# A nanobody against a HicA family toxin

A loop leucine, next to a methionine, is the landmark of this site on a HicA family toxin from a type II toxin-antitoxin system. The starting nanobody reaches it with both framework and CDR residues.

Target: MSEPLRAKSGELTADEILDILREGRRVIVEAEMLGGVHEVSLRHDGTTFYCDTPTTLHKHAEEEEMRNCIVKMGYAKDE

Starting nanobody: QVQLQESGGGLVQAGGSLRLSCAASGNTDGILDMGWYRQAPGKERELVAGINGLDVANYADSVKGRFTISRDNAKNTVYLQMNSLKPEDTAVYYCAVRASRGYGSTRKFVYWGQGTQVTVSS

Predicted structure:
């Protein structure tokens, strides 16, 4: 199993993140918010995309739902 | 531009409760997270609580277990429920919003409300 790719929010585009997830590799994003930073684990298990936050696991069935989440949350580089 | 309107501050006795509200208006599409800071006389402004669009919440140690942050995305409004208030909680409470202004930019902006006074008497 590949070691997760670690990135700061804004280092990778949404396409780059999704390409890595489709290969079966996790992406760990250091995400900013008011009061500091936290880690979010992004992954795909072959069927479902996951956004694993410190408080809640979020699931997305479709790639475009995951893309929208990645963009809205500021995990990806703006295009 | 994001504009912020706080409400809910006031005077309360120790042990009491208050609920602060902050409504965001204007260009709200880029809002990443919302929260509350406070500043007591002679002290630096400090984080109280923050919450993002996936309900990840961040709290100052001094308020954990007593304060709860929540968000109504449909109204672009953040709330702070403050329970078991202590005189040490006396401060001006500021709403804060962190927002992105657009594509191709990694620039993030923090917008501040004007503040609302919370006074906790013995």
């Amino acid at each position: 199993m590949s070691e997760p790719l670690r990135a700061k929010s804004g280092e990778l585009t949404a396409d780059e993140i999704l390409d890595i997830l489709r290969e079966g590799r996790r992406v760990i994003v250091e995400a900013e918010m008011l009061g500091g930073v936290h880690e979010v684990s992004l992954r795909h298990d072959g069927t479902t995309f996951y956004c694993d936050t410190p408080t809640t696991l979020h699931k997305h069935a479709e790639e475009e739902e995951m893309r929208n989440c990645i963009v809205k949350m500021g995990y990806a580089k703006d295009e | 531009q994001v504009q912020l309107q706080e409400s809910g501050g006031g005077l309360v006795q120790a042990g009491g409760s208050l609920r602060l509200s902050c409504a965001a208006s204007g260009n709200t599409d880029g809002i990443l997270d919302m929260g509350w800071y406070r500043q007591a006389p002679g002290k630096e402004r400090e984080l109280v609580a923050g919450i993002n669009g996936l309900d990840v919440a961040n709290y100052a140690d001094s308020v954990k277990g007593r304060f709860t942050i929540s968000r109504d995305n449909a109204k672009n409004t953040v709330y702070l429920q403050m329970n078991s208030l202590k005189p040490e909680d006396t401060a001006v409470y500021y709403c804060a919003v962190r927002a992105s202004r657009g594509y191709g930019s990694t620039r993030k902006f923090v917008y501040w409300g004007q503040g609302t006074q919370v006074t906790v008497s013995s």

Every structure and binding outcome here is computed, not measured. Numbering runs sequentially along each chain, not by an antibody scheme, and residues are the nanobody's unless marked as the target's.

## L32M, N58D, G104S

Q: N58 in CDR2 touches target M33 and hydrogen bonds to the backbone of target L34 and G35. L32 in CDR1 grazes target K72, M73 and G74, and G104 in CDR3 grazes target D78 and E79. What do L32M, N58D and G104S do?

A: Predicted affinity decreases sharply, and the starting design stays. No reliable complex emerges. Aspartate lacks asparagine's hydrogen bond donor, a possible cause, though the substitutions cannot be separated.

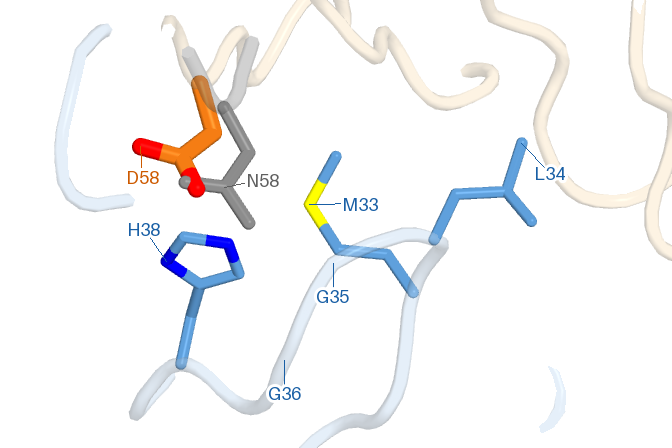
N58D is shown near target M33, L34 and G35, with the old side chain gray, the new one orange and target residues blue. In every panel, a dashed line is a polar contact in that particular model; the text goes by what most predictions agree on, which may be fewer bonds.

## S105T

Q: S105 in CDR3 only brushes target D78. What comes of adding a methyl group with S105T?

A: It is predicted to be tolerated, without gain, and is not kept. Threonine's contact is just as faint.

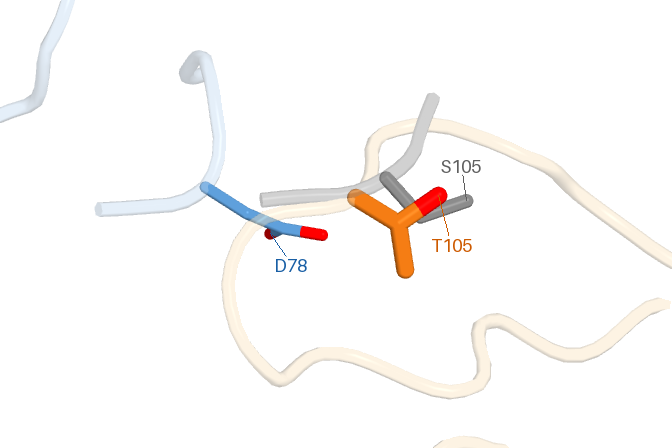
S105T is shown beside target D78.

## G50A, G53L, G104M

Q: In CDR2, G50 skims target M33 and G53 skims target M73, while G104 lies near target D78 and E79. How do G50A, G53L and G104M fare?

A: Predicted affinity increases, making this the running best. A50 meets target L34, L53 lies against target K72 and M73, and M104 reaches target V71. The backbones of D29 and D55 gain hydrogen bonds to target K72 and T55 respectively, and D33 replaces L47 against target L34. Added nonpolar contact probably helps, but no single substitution can take the credit.

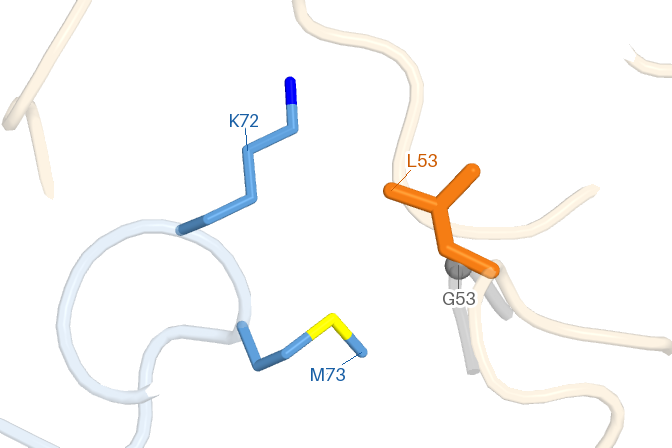
G53L is shown with target K72 and M73.

## L54T, V56T, V97W

Q: In CDR2, L54 contacts target T53, H58 and M73, its backbone bonding to that histidine, and V56 contacts target M33, H38, T53 and P54. V97 in CDR3 grazes target L34. What follows from L54T, V56T and V97W?

A: The set is predicted to be severely damaging and is dropped. T54 loses target T53. T56 hydrogen bonds to that threonine but loses target M33 and P54, and W97 finds no stable partner. D29 and L53 also release target K72. The new polar bond may be poor compensation for lost nonpolar packing.

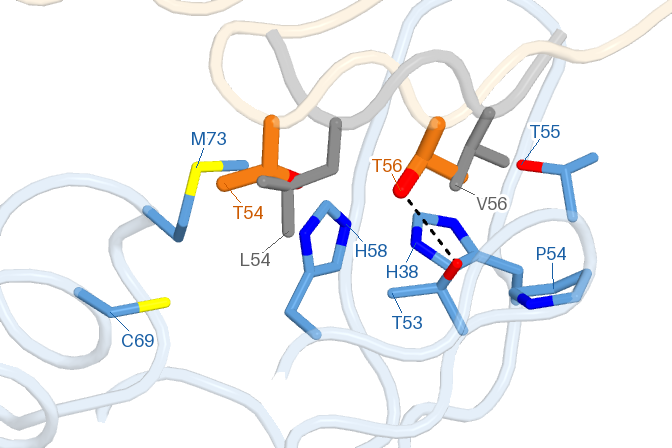
L54T and V56T are shown among target H38, T53, P54, H58 and M73.

## T106R

Q: T106 in CDR3 touches and hydrogen bonds to target D78. How does T106R do beside this acid?

A: Predicted affinity is about level, so threonine stays. Arginine forms no salt bridge or other lasting contact, suggesting that the original bond contributes little.

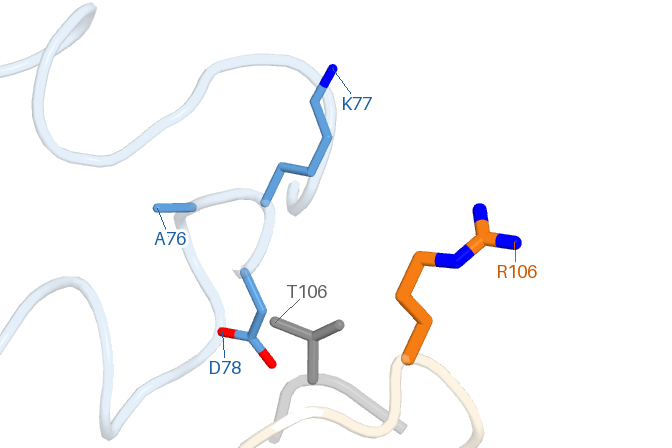
T106R is shown near target A76, K77 and D78.

## L53Y, N58G, T106V

Q: L53 rests on target K72 and M73, N58 bonds to the backbone of target L34 and G35, and T106 bonds to target D78. What about L53Y, N58G and T106V?

A: Predicted affinity decreases steeply, and the running best stands. The variant cannot be placed with confidence. Glycine, like aspartate earlier, removes N58's amide, which may matter, although the bulkier tyrosine could also be responsible.

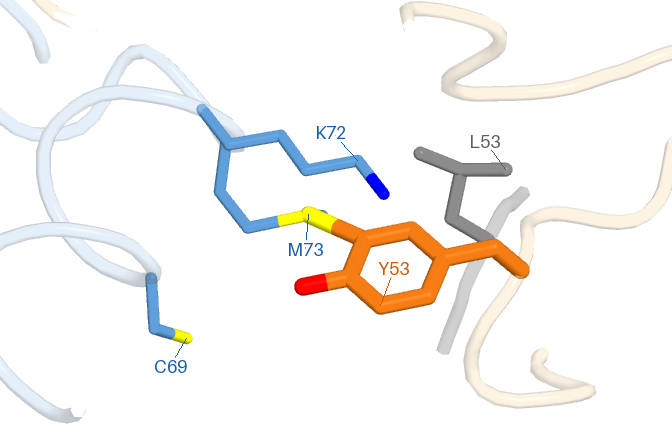
L53Y is shown with target C69, K72 and M73.

## L32N

Q: L32 now leans on target K72, in a helix. What happens with the polar substitution L32N?

A: It is predicted to be advantageous and joins the running best. N32 hydrogen bonds to the backbone of target K72 and touches target M73. Further off, T106 gains contact with target V71 and backbone-mediated bonds with target D78. The amide probably satisfies a backbone carbonyl, which leucine cannot do.

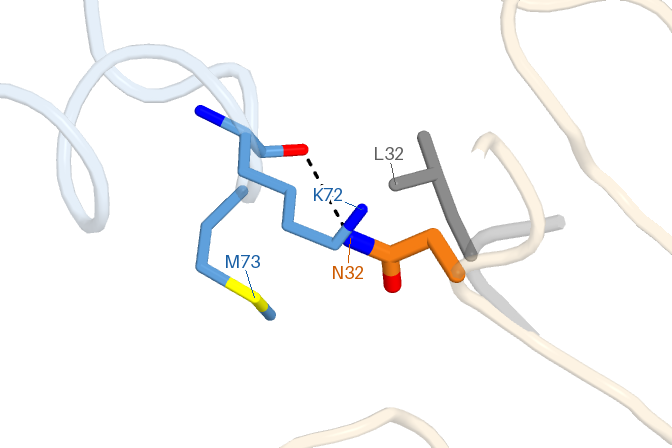
L32N is shown beside target K72 and M73.

## D33N, A50D, L54R

Q: D33 in CDR1 touches target M33 and L34 and bonds to the latter's backbone. A50 also touches target L34, and L54 sits among target T53, H58 and M73. What do D33N, A50D and L54R bring?

A: They are predicted to be highly damaging and are discarded. No dependable binding geometry appears. Charges at positions 50 and 54 would be costly to bury against nonpolar groups, though D33N may contribute too.

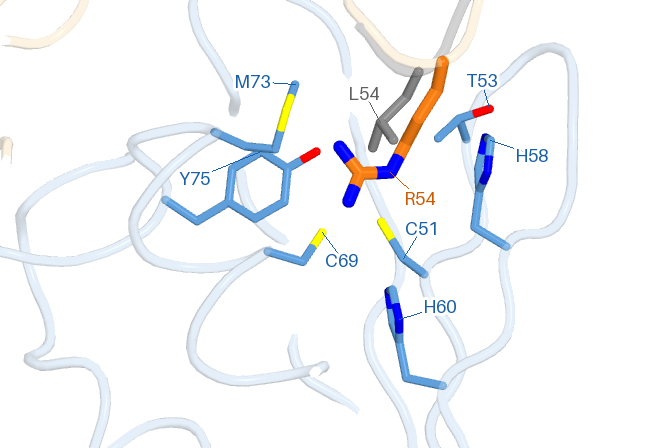
L54R, overlaid on the earlier design's pose, is shown among target T53, H58, C69 and M73.

## D55E, S105T, T106R

Q: The backbone of D55 in CDR2 bonds to target T55. S105 brushes target V71 and D78, while T106 touches target V71 and G74 and bonds to target D78. What results from D55E, S105T and T106R?

A: Predicted affinity hardly moves, and none is kept. E55 preserves the backbone bond, and T105 stays peripheral. R106 touches target G74 and D78, bonding to the latter only through its own backbone, and L54 picks up target C69. Backbone bonds can survive a side-chain swap, which may explain the tolerance.

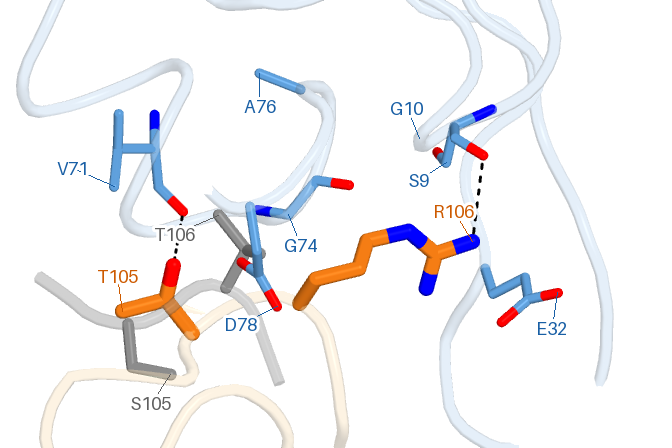
T106R and S105T are shown near target V71, G74 and D78.

## V110I

Q: V110 in CDR3 sits against target L34. What does the extra carbon of V110I do?

A: The substitution is predicted to be tolerated, but valine remains. Isoleucine meets the same leucine, so either branched side chain seems adequate.

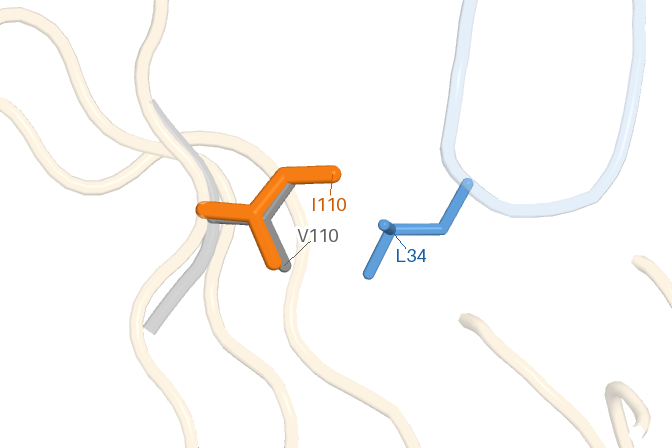
V110I is shown against target L34.

## S105T with N32 present

Q: S105 lightly touches target V71 and D78. How does S105T alone fare in this background?

A: Predicted affinity is essentially unchanged, as is the running best. T105 gains a hydrogen bond to target D78 while T106 loses its bond to that residue's backbone, perhaps an even trade.

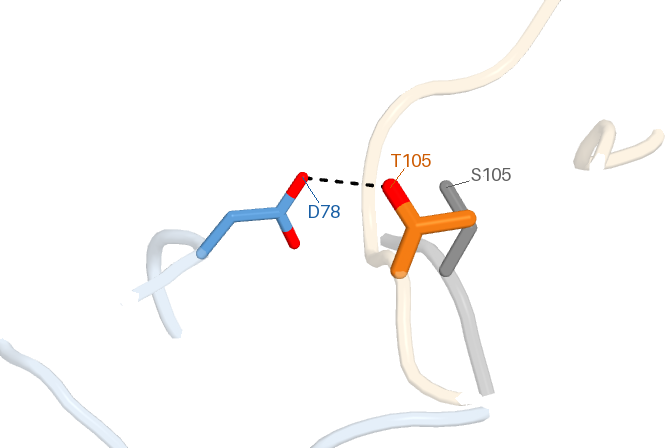
S105T is shown next to target D78.

## D33W, L54S, T106R

Q: D33 bonds to the backbone of target L34, L54 contacts target T53, H58 and M73, and T106 bonds to target D78. Where do D33W, L54S and T106R lead?

A: Predicted affinity decreases greatly, and they are set aside. The complex is too uncertain to describe. T106R is tolerated elsewhere, so suspicion falls on tryptophan crowding the target loop or serine giving up leucine's packing.

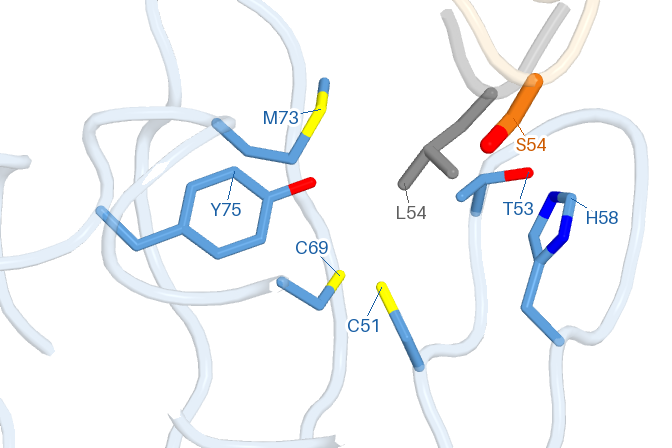
L54S, overlaid on the earlier design's pose, is shown with target T53, H58 and M73.

## N32W, L54Y, D55G

Q: N32 bonds to the backbone of target K72, while the backbones of L54 and D55 bond to target H58 and T55 respectively. What is the effect of N32W, L54Y and D55G?

A: The combination is predicted to be strongly damaging and is not adopted. All those bonds vanish, although W32 touches target K72 and M73, and Y54 touches target H58, C69 and M73 while its backbone bonds to target T56. D29 loses target K72, N52 loses target M73, and V56 loses target M33, which R98 gains. Bulky rings and a flexible glycine may together shift the loops.

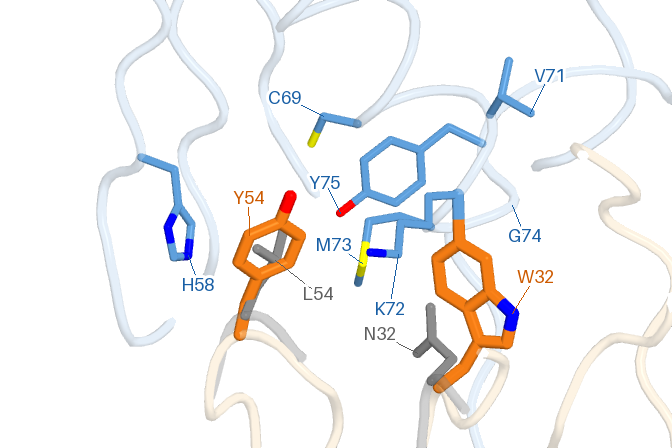
L54Y and N32W are shown near target H58, C69, K72 and M73.

## D33Y

Q: D33 nestles against target M33 and L34, bonding to the latter's backbone. What does D33Y do on its own?

A: Predicted affinity decreases markedly, so aspartate stays. No credible pose is found. This substitution is isolated, and the likely reading is that the spot needs a compact hydrogen bond acceptor, which also fits the asparagine and tryptophan variants if aspartate's charge matters.

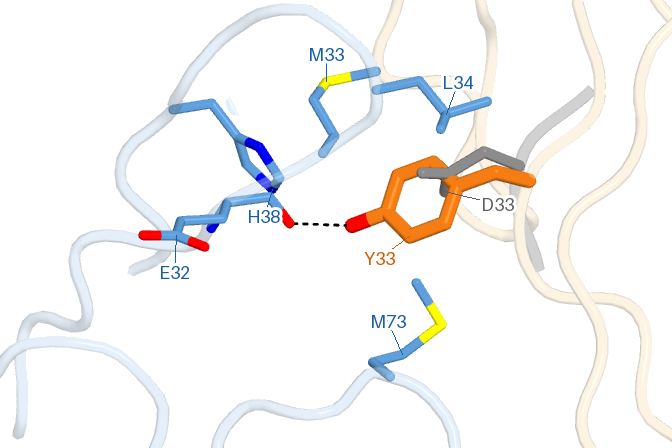
D33Y is shown near target E32, M33 and L34.

## A57L, S105T, T106R

Q: A57 in CDR2 has no lasting target contact, S105 brushes target V71 and D78, and T106 touches target V71 and G74 and bonds to target D78. What about A57L, S105T and T106R?

A: Together they are predicted to be advantageous and form the new running best. L57 grazes target T55, and T105 grazes target D78. R106 reaches target S9, G10 and G74, keeping the backbone bond to target D78. R98 gains target M33, while N32 loses target M73. The CDR3 pair brought no gain alongside D55E, which hints at A57L, but it is never tested alone and its faint contact explains little.

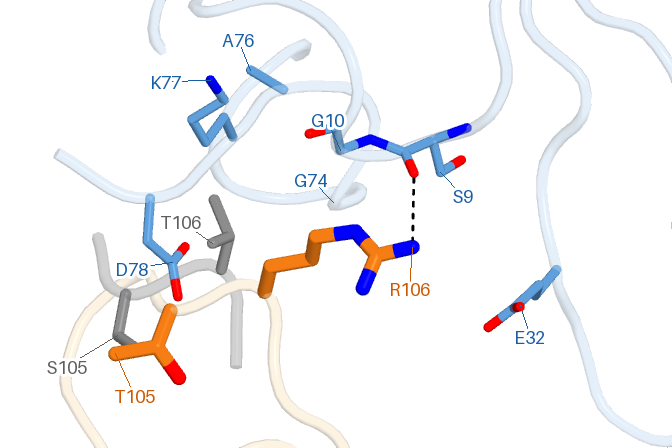
T106R and S105T are shown with target S9, G10, G74 and D78.

## V110I with L57, T105 and R106 present

Q: V110 still contacts target L34. How does V110I fare now?

A: Predicted affinity holds steady, and valine is retained. I110 keeps the contact, while R106 slips off target S9 at no apparent cost.

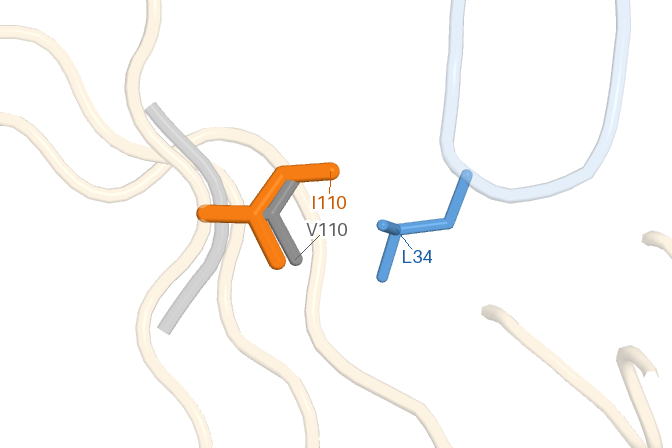
V110I is shown beside target L34.

## M104R

Q: M104 now only skims target V71 and D78. What does a positive charge, M104R, do here?

A: It is predicted to be tolerated but is not carried forward. Arginine merely brushes target D78, probably too loosely for its charge to count.

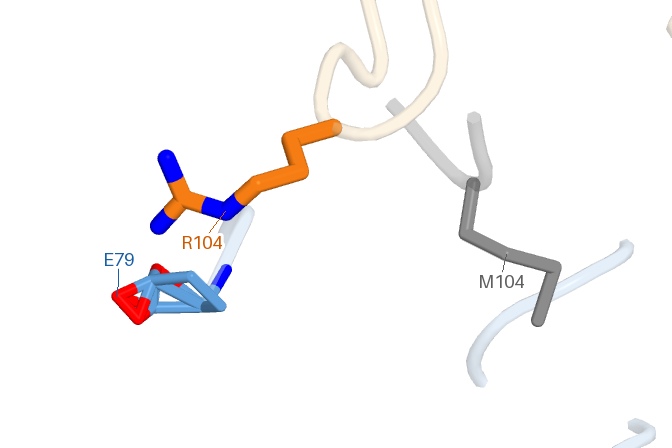
M104R is shown near target E79, with the old binder overlaid on the new pose.

## R106S

Q: R106 touches target S9, G10 and G74, and its backbone bonds to target D78. What happens on shortening it with R106S?

A: Predicted affinity stays much the same, and arginine remains. Serine loses target S9 and G10 but hydrogen bonds to target D78 and the backbone of target A76, while N32 regains target M73. These exchanges seem to balance.

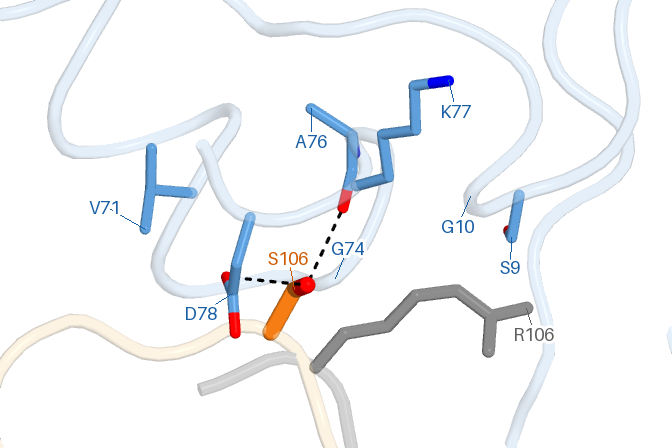
R106S is shown among target S9, G10, G74, A76 and D78.

## What this target wants

The overall best carries L32N, G50A, G53L, A57L, G104M, S105T and T106R. Its predicted affinity is far above the starting design's, with moderate confidence in the modelled interface.

Final nanobody: QVQLQESGGGLVQAGGSLRLSCAASGNTDGINDMGWYRQAPGKERELVAAINLLDVLNYADSVKGRFTISRDNAKNTVYLQMNSLKPEDTAVYYCAVRASRGYMTRRKFVYWGQGTQVTVSS

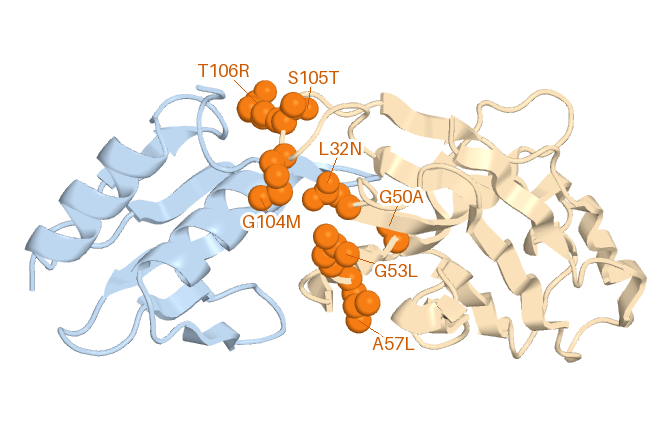
The whole final complex is shown with the target pale blue, the binder pale orange and side chains that differ from the start as orange spheres.

The predictions favor surrounding target L34 with Y37, A50, A96, R98 and valine or isoleucine at 110, while D33 and N58 hydrogen bond to its loop's backbone. They also favor aliphatic side chains in CDR2: L53 against target K72 and M73, L54 among target T53, H58 and M73, and V56 beside target M33 and H38. At position 32, asparagine bonding to the backbone of target K72 is the one gain traced to a single substitution. Positions 104 to 106 are permissive, and arginine there shows no clear benefit by itself.

The predictions argue most directly against tyrosine at 33. Replacing N58, putting a charge at 50, or making 54 polar, charged or aromatic also looks risky, though that evidence comes only from combined substitutions.